Biochemist: The target is an ArsR-family DNA-binding transcriptional regulator from Bacteroidota: MQAKINNFSREQQTLSQFAKLISHPARIAIVQLLAEKKTCISGDISKEIPQLNRVTISQHLQELKNFGLIKGEIEGVKVNYCIDNEKLIEYQTLFHSFFKQIISNIQNHCC

The starting antibody Fv is: VH: QVQLVESGGGVVQPGRSLRLSCASSGFTFSKYGMHWVRQPPGKGLEWVAFISYDGSLKYYSDSVKGRFTISRDNSKNTVYLQMNSLRAEDTALYYCARLDKRGGLPGGLAYWGQGTLVTVSS VL: EIVLTQSPSSLSASVQDRVTITCRASQVISNYLAWFQQKPGKAPKLLIYAASRLQSGVPSRFRGSGSGTDFTLTISSLQPEDFATYYCQQSYLIPFTFGGGTKVDIK

Backbone model:
């Protein structure tokens, strides 16, 4: 299924990739936690997400970093990083535009 | 040292096309989104278009949507603005600009070129 | 789109005066606001980012404040080189938008 996403528009592909990134509740929780800390400086976050073991947290952090939503250094569950504000705003705009276009197109089919 | 140099401006008749270029140096171009901002003579600043670092996201102001196309060539460190169906109200000095990245804080448009003038008149 | 309303549109002041410019956003934009200075014939220069952070190389007499919808640029002691037009700009949502500008004339 992933191998065939290139048959779609770049906007559709990008939207799908971001949705997949945030489709796991753990990655949502990690992003929210990091936004609360307001910092590129942090420590071990495993105590703040007790729902998951340390290996799983480390895997989720790497997924977020590989995508580019967070930047900095990750060492297991120890972190020295921050959310990439530029990327965050680009994706906020993408979702806003997606829903706005859908709502507008529905209204244009009005009788 | 970050440097942005716009080119391709000129005088054209309404309905014609122009292609602007912005050559960049002094930073890793492929890691940054790029913006076009214009300023009509004697008037304020108006944001025009954005392209993400890899070209996957493109956004336009409503005043140019459907007429302008932003693109980039990361191998040439250059962003382009294809301007079709030009109108008198598109007359402006066109700047390219780049955000400054600031850790966990929102950056501002810290880097600008000197602009290239587009005049649309009959 | 997010509308930024600057006031005043122009003002005149003497050297050493305290100058205050306001920018109001049509919706909450947190601290995603920047201030620019522009002199005739030149590109805009970033003064303040993240509502209150001073850009490198900008004199400390410039101060940004506010969050949410109401923002202020203050020049604590106006200098002759501060004659310019000042713009606020939001980066909360694309399209980015600018305020209408404030022209500062020195008496």
């Amino acid at each position: 299924m992933q191998a065939k996403i290139n048959n779609f528009s770049r906007e559709q592909q990008t939207l799908s990739q971001f949705a997949k990134l945030i489709s796991h509740p753990a990655r949502i929780a990690i992003v929210q936690l990091l936004a609360e800390k307001k910092t590129c400086i942090s420590g071990d976050i495993s105590k703040e997400i007790p729902q998951l073991n340390r290996v799983t947290i480390s895997q989720h952090l790497q997924e977020l970093k590989n995508f580019g939503l967070i930047k900095g250094e990750i060492e297991g569950v120890k972190v020295n990083y921050c959310i990439d504000n530029e990327k965050l705003i680009e994706y906020q705009t993408l979702f806003h535009s997606f829903f706005k276009q859908i709502i507008s197109n529905i209204q244009n089919h009005c009788c | 040292q970050v440097q942005l140099v716009e080119s391709g401006g000129g005088v054209v008749q309404p309905g014609r096309s122009l292609r602007l270029s912005c050559a960049s140096s002094g930073f890793t171009f492929s890691k940054y989104g790029m913006h076009w901002v214009r300023q009509p003579p004697g008037k304020g600043l108006e944001w025009v278009a954005f392209i993400s670092y890899d070209g996957s996201l493109k956004y336009y102001s409503d005043s140019v949507k459907g007429r302008f196309t932003i693109s980039r060539d990361n191998s040439k460190n250059t962003v382009y603005l294809q301007m079709n169906s030009l109108r008198a109200e598109d007359t402006a000095l066109y700047y390219c600009a780049r955000l400054d990245k600031r850790g966990g804080l929102p950056g501002g448009l810290a880097y600008w070129g000197q602009g290239t003038l587009v005049t649309v008149s009959s | 789109e997010i509308v930024l309303t600057q006031s005043p549109s122009s003002l005149s002041a003497s050297v050493q005066d305290r100058v205050t410019i306001t920018c109001r956003a049509s919706q909450v934009i947190s601290n995603y606001l920047a201030w620019f200075q522009q002199k005739p014939g030149k590109a805009p220069k970033l003064l303040i980012y993240a509502a209150s952070r001073l850009q490198s190389g900008v004199p400390s007499r410039f101060r940004g404040s506010g969050s949410g919808t109401d923002f202020t640029l203050t020049i604590s002691s106006l200098q002759p080189e501060d004659f310019a037009t000042y713009y606020c700009q939001q980066s909360y949502l694309i399209p980015f938008t600018f305020g209408g500008g404030t022209k500062v004339d020195i008496k």

Structural biologist: Every structure and binding effect here is computed, not measured.

Biochemist: Numbering each chain sequentially, does affinity improve with heavy-chain glycine 33 to histidine and serine 52 to leucine, plus light-chain tyrosine 32 to methionine and leucine 93 to arginine?

Structural biologist: No, predicted affinity is far poorer, with no reliable placement. Originally, heavy-chain Gly33 and light-chain Tyr32 hydrogen-bond to target Glu86 and Asn85 respectively, while light-chain Leu93 lies against target Gln92, Thr93 and His96. No single mutation can be blamed.

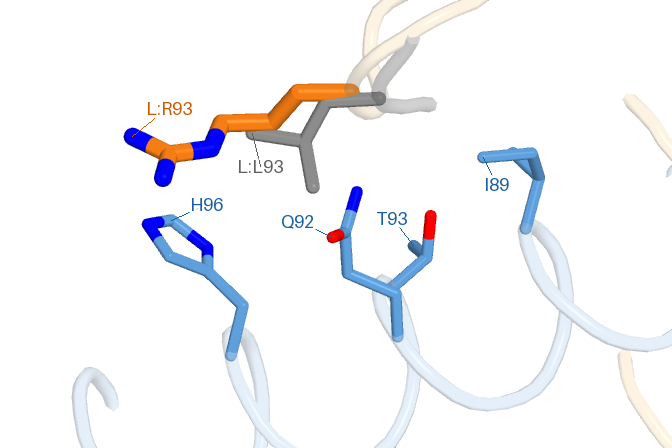
Light-chain leucine 93 to arginine, overlaid on the earlier pose, with the old side chain gray, the new orange, and target Gln92, Thr93 and His96 blue. Only one of the repeated predictions is pictured each time, with dashes for its possible hydrogen bonds; the text goes by what most predictions agree on, which may be fewer bonds.

Biochemist: Do we lose affinity with heavy-chain serine 52 to tyrosine and leucine 99 to aspartate, plus light-chain isoleucine 94 to threonine and phenylalanine 96 to isoleucine?

Structural biologist: Yes, predicted affinity falls sharply, and the pose is uncertain. Heavy-chain Leu99 rests against target Glu86, which aspartate might repel.

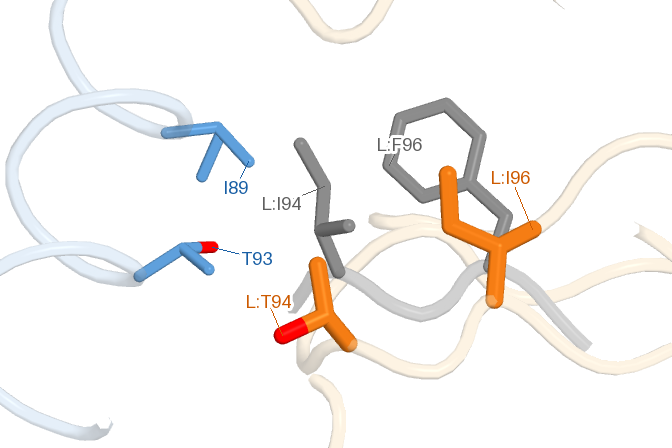
Light-chain isoleucine 94 to threonine and phenylalanine 96 to isoleucine, overlaid on the earlier pose by target Ile89 and Thr93.

Biochemist: Better, worse or tied: heavy-chain glycine 104 to asparagine with light-chain serine 91 to phenylalanine?

Structural biologist: Far worse in the model, with no dependable new contacts. Heavy-chain Gly104's backbone bonds to target Asn85, and light-chain Ser91 grazes target Ile89. Either replacement might fit badly.

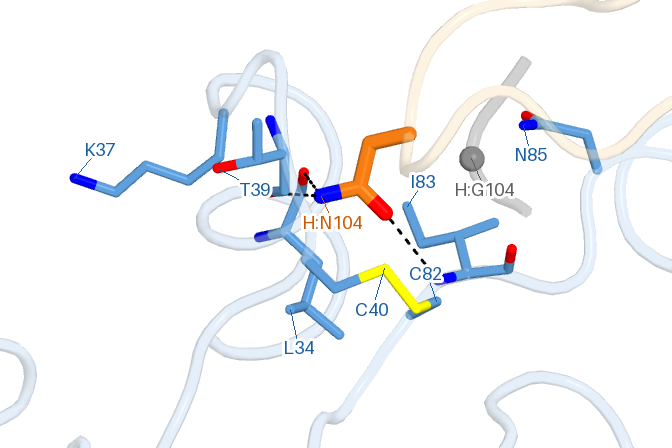
Heavy-chain glycine 104 to asparagine, with target Leu34, Cys82, Ile83 and Asn85.

Biochemist: Does heavy-chain leucine 99 to tyrosine tighten or loosen the modelled complex?

Structural biologist: It loosens it greatly, leaving no convincing pose. This CDR-H3 leucine sits against target Glu86, perhaps with too little room for an aromatic ring.

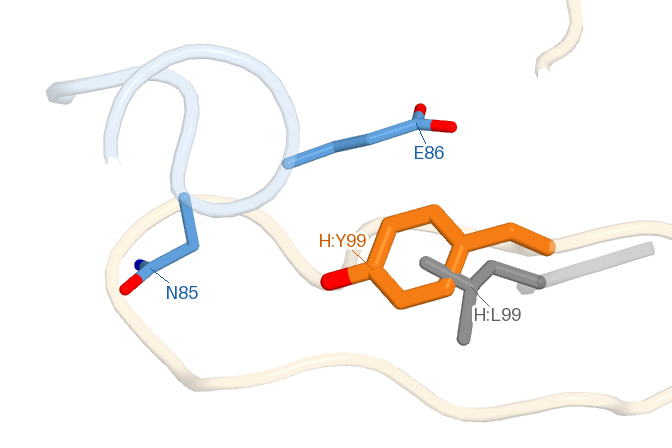
Heavy-chain leucine 99 to tyrosine, overlaid on the earlier pose by target Asn85 and Glu86.

Biochemist: Do heavy-chain lysine 101 to leucine and proline 106 to asparagine improve on the running best?

Structural biologist: No, expected affinity is much poorer. The mutant cannot be placed reliably, but leucine cannot keep the lysine's salt bridges to target Asp84 and Glu86, which may contribute.

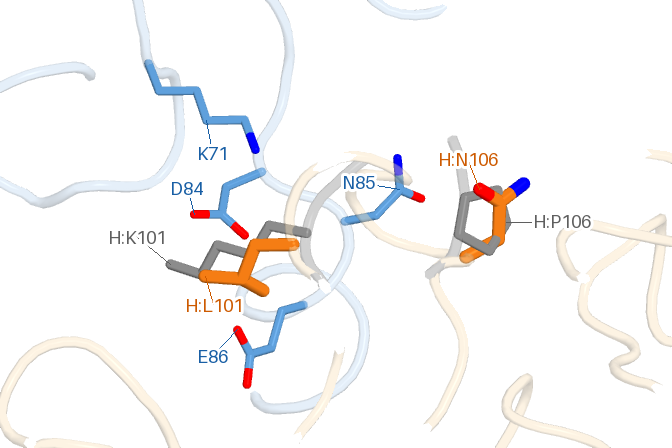
Heavy-chain lysine 101 to leucine and proline 106 to asparagine, overlaid on the earlier pose by target Asp84, Asn85 and Glu86.

Biochemist: Do we lose affinity with heavy-chain tyrosine 53 to phenylalanine, glycine 103 to tryptophan and leucine 105 to proline, plus light-chain phenylalanine 96 to leucine?

Structural biologist: Yes, computed affinity drops steeply, with no clear binding arrangement. Heavy-chain Gly103's backbone bonds to target Lys71, and a bulky tryptophan near a rigid proline could distort that loop.

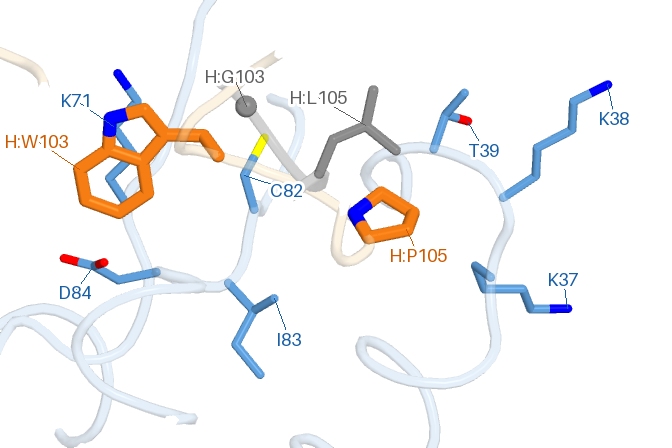
Heavy-chain glycine 103 to tryptophan and leucine 105 to proline, with target Lys71, Cys82 and Ile83.

Biochemist: How would you rate heavy-chain phenylalanine 50 to leucine, aspartate 54 to serine and leucine 99 to phenylalanine, plus light-chain leucine 93 to glycine?

Structural biologist: Far worse by prediction, without a trustworthy pose. The mutant alters side chains that meet target Glu86 and Glu90, and removes one that meets Gln92, Thr93 and His96. Packing probably suffers. The start remains the running best.

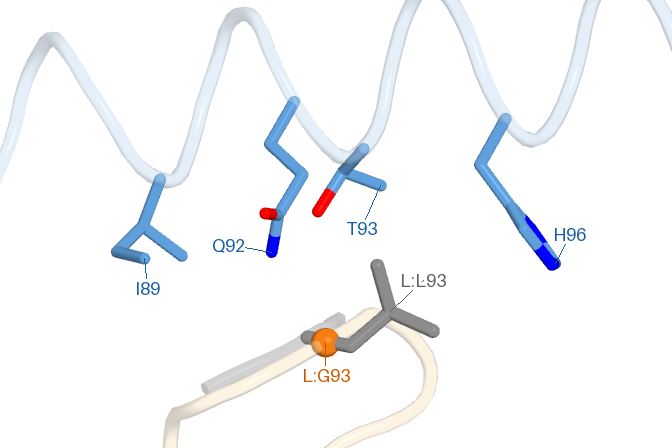
Light-chain leucine 93 to glycine, overlaid on the earlier pose by target Gln92, Thr93 and His96.

Biochemist: Does heavy-chain tyrosine 53 to aspartate tighten or loosen the complex?

Structural biologist: It tightens the modelled complex. The CDR-H2 tyrosine leans against target Lys87, whereas aspartate forms a salt bridge with it, which probably explains the gain. This becomes the running best.

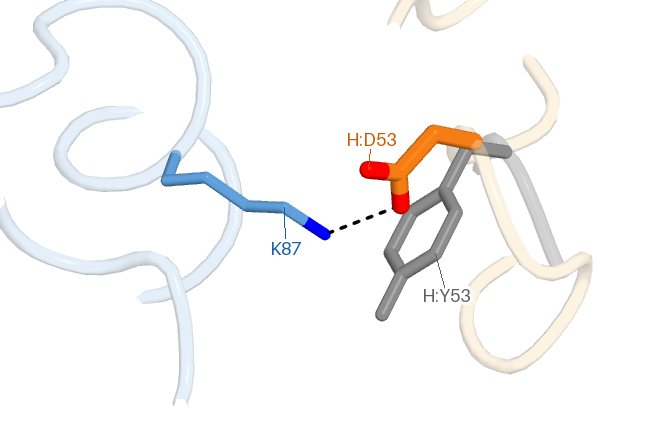
Heavy-chain tyrosine 53 to aspartate, with target Lys87.

Biochemist: Does adding heavy-chain tyrosine 32 to arginine and glycine 104 to glutamine give better affinity?

Structural biologist: Yes, predicted affinity improves, and both carry forward. In CDR-H1, arginine turns a marginal contact with target Glu86 into a salt bridge. Glutamine keeps the backbone bond to target Asn85, adds hydrogen bonds to the Leu34 and Ile83 backbones, and nestles against Cys82 and Ile83. Either mutation could drive the gain. Meanwhile, heavy-chain Lys101 loses its bridge to target Glu86 and sits near the like-charged target Lys71.

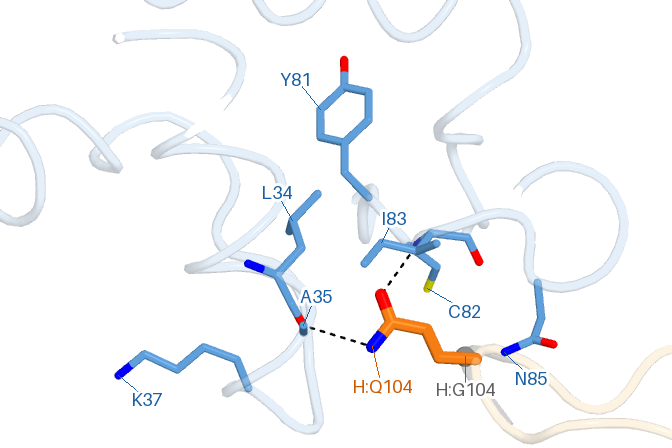
Heavy-chain glycine 104 to glutamine, with target Leu34, Cys82, Ile83 and Asn85.

Biochemist: Do we lose affinity with heavy-chain phenylalanine 50 to lysine and serine 52 to lysine?

Structural biologist: Yes, predicted affinity falls a long way. Heavy-chain Lys50 keeps the contact with target Glu90 and forms salt bridges to it and Glu86, while heavy-chain Lys52 makes little contact. However, heavy-chain Leu57 loses its packing against target Glu90 and Tyr91, and heavy-chain Tyr59 loses its bond to target Leu94. Those losses, or the cost of burying charge, may outweigh the bridges.

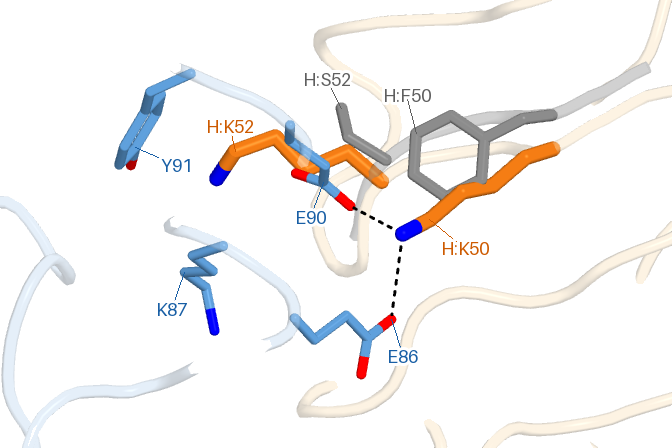
Heavy-chain phenylalanine 50 to lysine and serine 52 to lysine, with target Glu86, Lys87, Glu90 and Tyr91.

Biochemist: Better, worse or tied: heavy-chain arginine 32 to methionine, leucine 57 to isoleucine and leucine 99 to tyrosine, plus light-chain leucine 93 to histidine?

Structural biologist: Much worse in the model, with the pose unresolved. Methionine cannot keep the salt bridge to target Glu86, and the tyrosine is already unfavorable alone in the starting design.

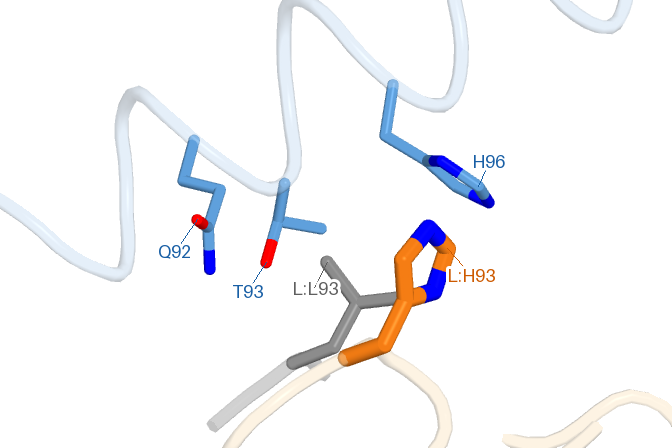
Light-chain leucine 93 to histidine, overlaid on the earlier pose by target Gln92, Thr93 and His96.

Biochemist: Does light-chain isoleucine 94 to proline tighten or loosen things?

Structural biologist: The modelled complex loosens greatly and has no settled pose. This CDR-L3 isoleucine holds target Thr93 through packing and a backbone hydrogen bond. Proline lacks an amide hydrogen and constrains the backbone, so it could disrupt both.

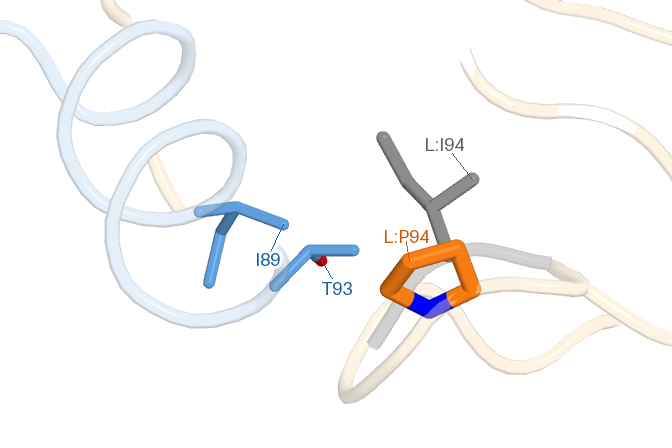
Light-chain isoleucine 94 to proline, overlaid on the earlier pose by target Ile89 and Thr93.

Biochemist: Do heavy-chain glycine 103 to glutamate and proline 106 to arginine beat the running best?

Structural biologist: No, predicted affinity is far poorer. Both original residues only brush the target. Glutamate gains a salt bridge to target Lys71, while arginine finds no steady partner. Heavy-chain Leu57 and Gln104 lose packing against target Glu90 and Cys82 respectively, but other contacts form, so the contacts don't readily explain so large a drop.

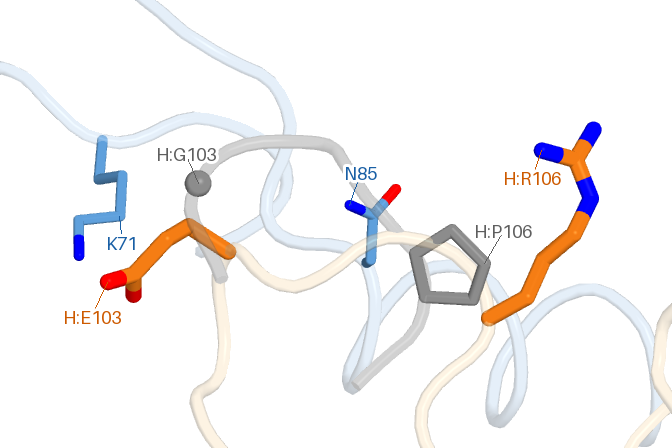
Heavy-chain glycine 103 to glutamate and proline 106 to arginine, with target Lys71 and Asn85.

Biochemist: Do we lose affinity with heavy-chain aspartate 53 to serine, lysine 101 to serine and leucine 105 to glutamate, plus light-chain proline 95 to leucine?

Structural biologist: No, we gain predicted affinity, and all four are kept. Heavy-chain Ser53 holds target Lys87 by a hydrogen bond in place of the salt bridge. Heavy-chain Ser101 bonds to target Glu86 and removes the positive charge near target Lys71, plausibly easing repulsion. The other two hardly reach the target, though light-chain Ile94 gains packing against target Ile89 and Glu90. The credit cannot be divided.

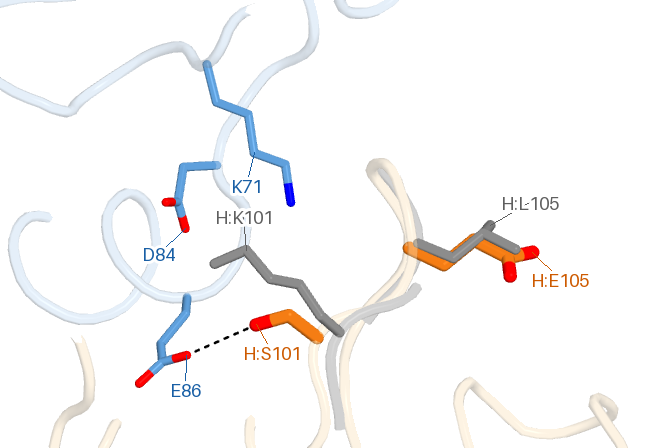
Heavy-chain lysine 101 to serine and leucine 105 to glutamate, with target Lys71, Asp84 and Glu86.

Biochemist: How would you rate heavy-chain glycine 33 to tyrosine with proline 106 to threonine?

Structural biologist: Far worse by prediction, with no credible placement. The proline only skims target Asn85, but the glycine's backbone bonds to target Glu86. Both mutants that enlarge this glycine fare badly, suggesting limited space, though neither isolates it.

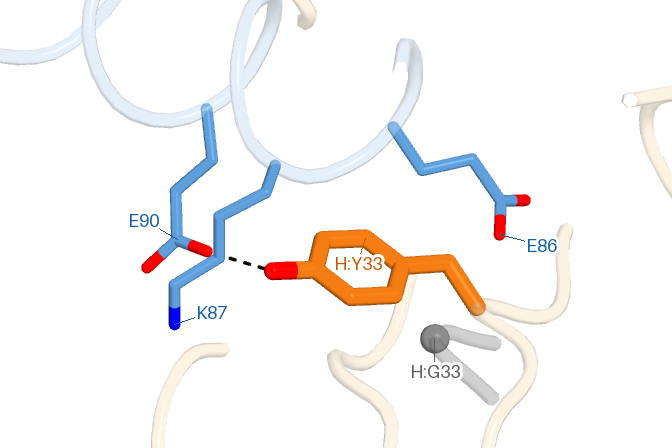
Heavy-chain glycine 33 to tyrosine, with target Glu86, Lys87 and Glu90.

Biochemist: Which design is best overall?

Structural biologist: The one with heavy-chain Arg32, Ser53, Ser101, Gln104 and Glu105, plus light-chain Leu95. It is predicted to bind far better than the start, with moderate confidence in its interface: VH: QVQLVESGGGVVQPGRSLRLSCASSGFTFSKRGMHWVRQPPGKGLEWVAFISSDGSLKYYSDSVKGRFTISRDNSKNTVYLQMNSLRAEDTALYYCARLDSRGQEPGGLAYWGQGTLVTVSS VL: EIVLTQSPSSLSASVQDRVTITCRASQVISNYLAWFQQKPGKAPKLLIYAASRLQSGVPSRFRGSGSGTDFTLTISSLQPEDFATYYCQQSYLILFTFGGGTKVDIK

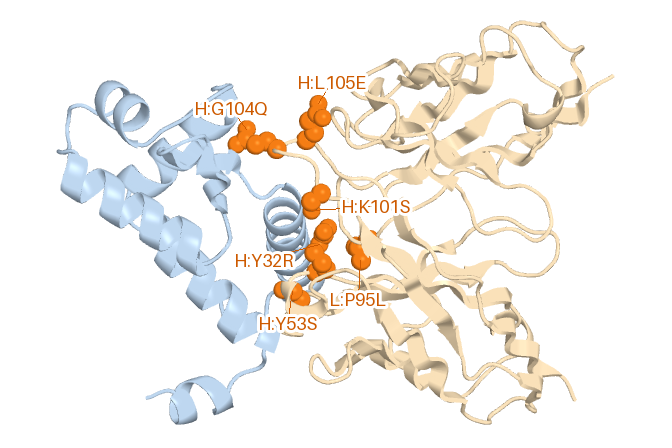
The final complex, with the target pale blue, the binder pale orange and the changed side chains as orange spheres.

Biochemist: So what does this target want from a binder?

Structural biologist: The predictions favor polar partners for target Glu86 and Lys87. Heavy-chain Arg32, Ser101 and the Gly33 backbone serve the former, and serine or aspartate at heavy-chain 53 serves the latter. Heavy-chain Gln104 reaches the target backbone at Leu34 and Ile83.

Along the target helix from Ile89 to His96, they favor aromatic and aliphatic side chains: heavy-chain Phe50, Leu57 and Tyr59, and light-chain Tyr32, Tyr92, Leu93 and Ile94.

They disfavor tyrosine in place of heavy-chain Leu99 and proline at light-chain 94. Combined mutations also caution against bulk at heavy-chain 33 and 103, and against adding salt bridges at the expense of existing packing.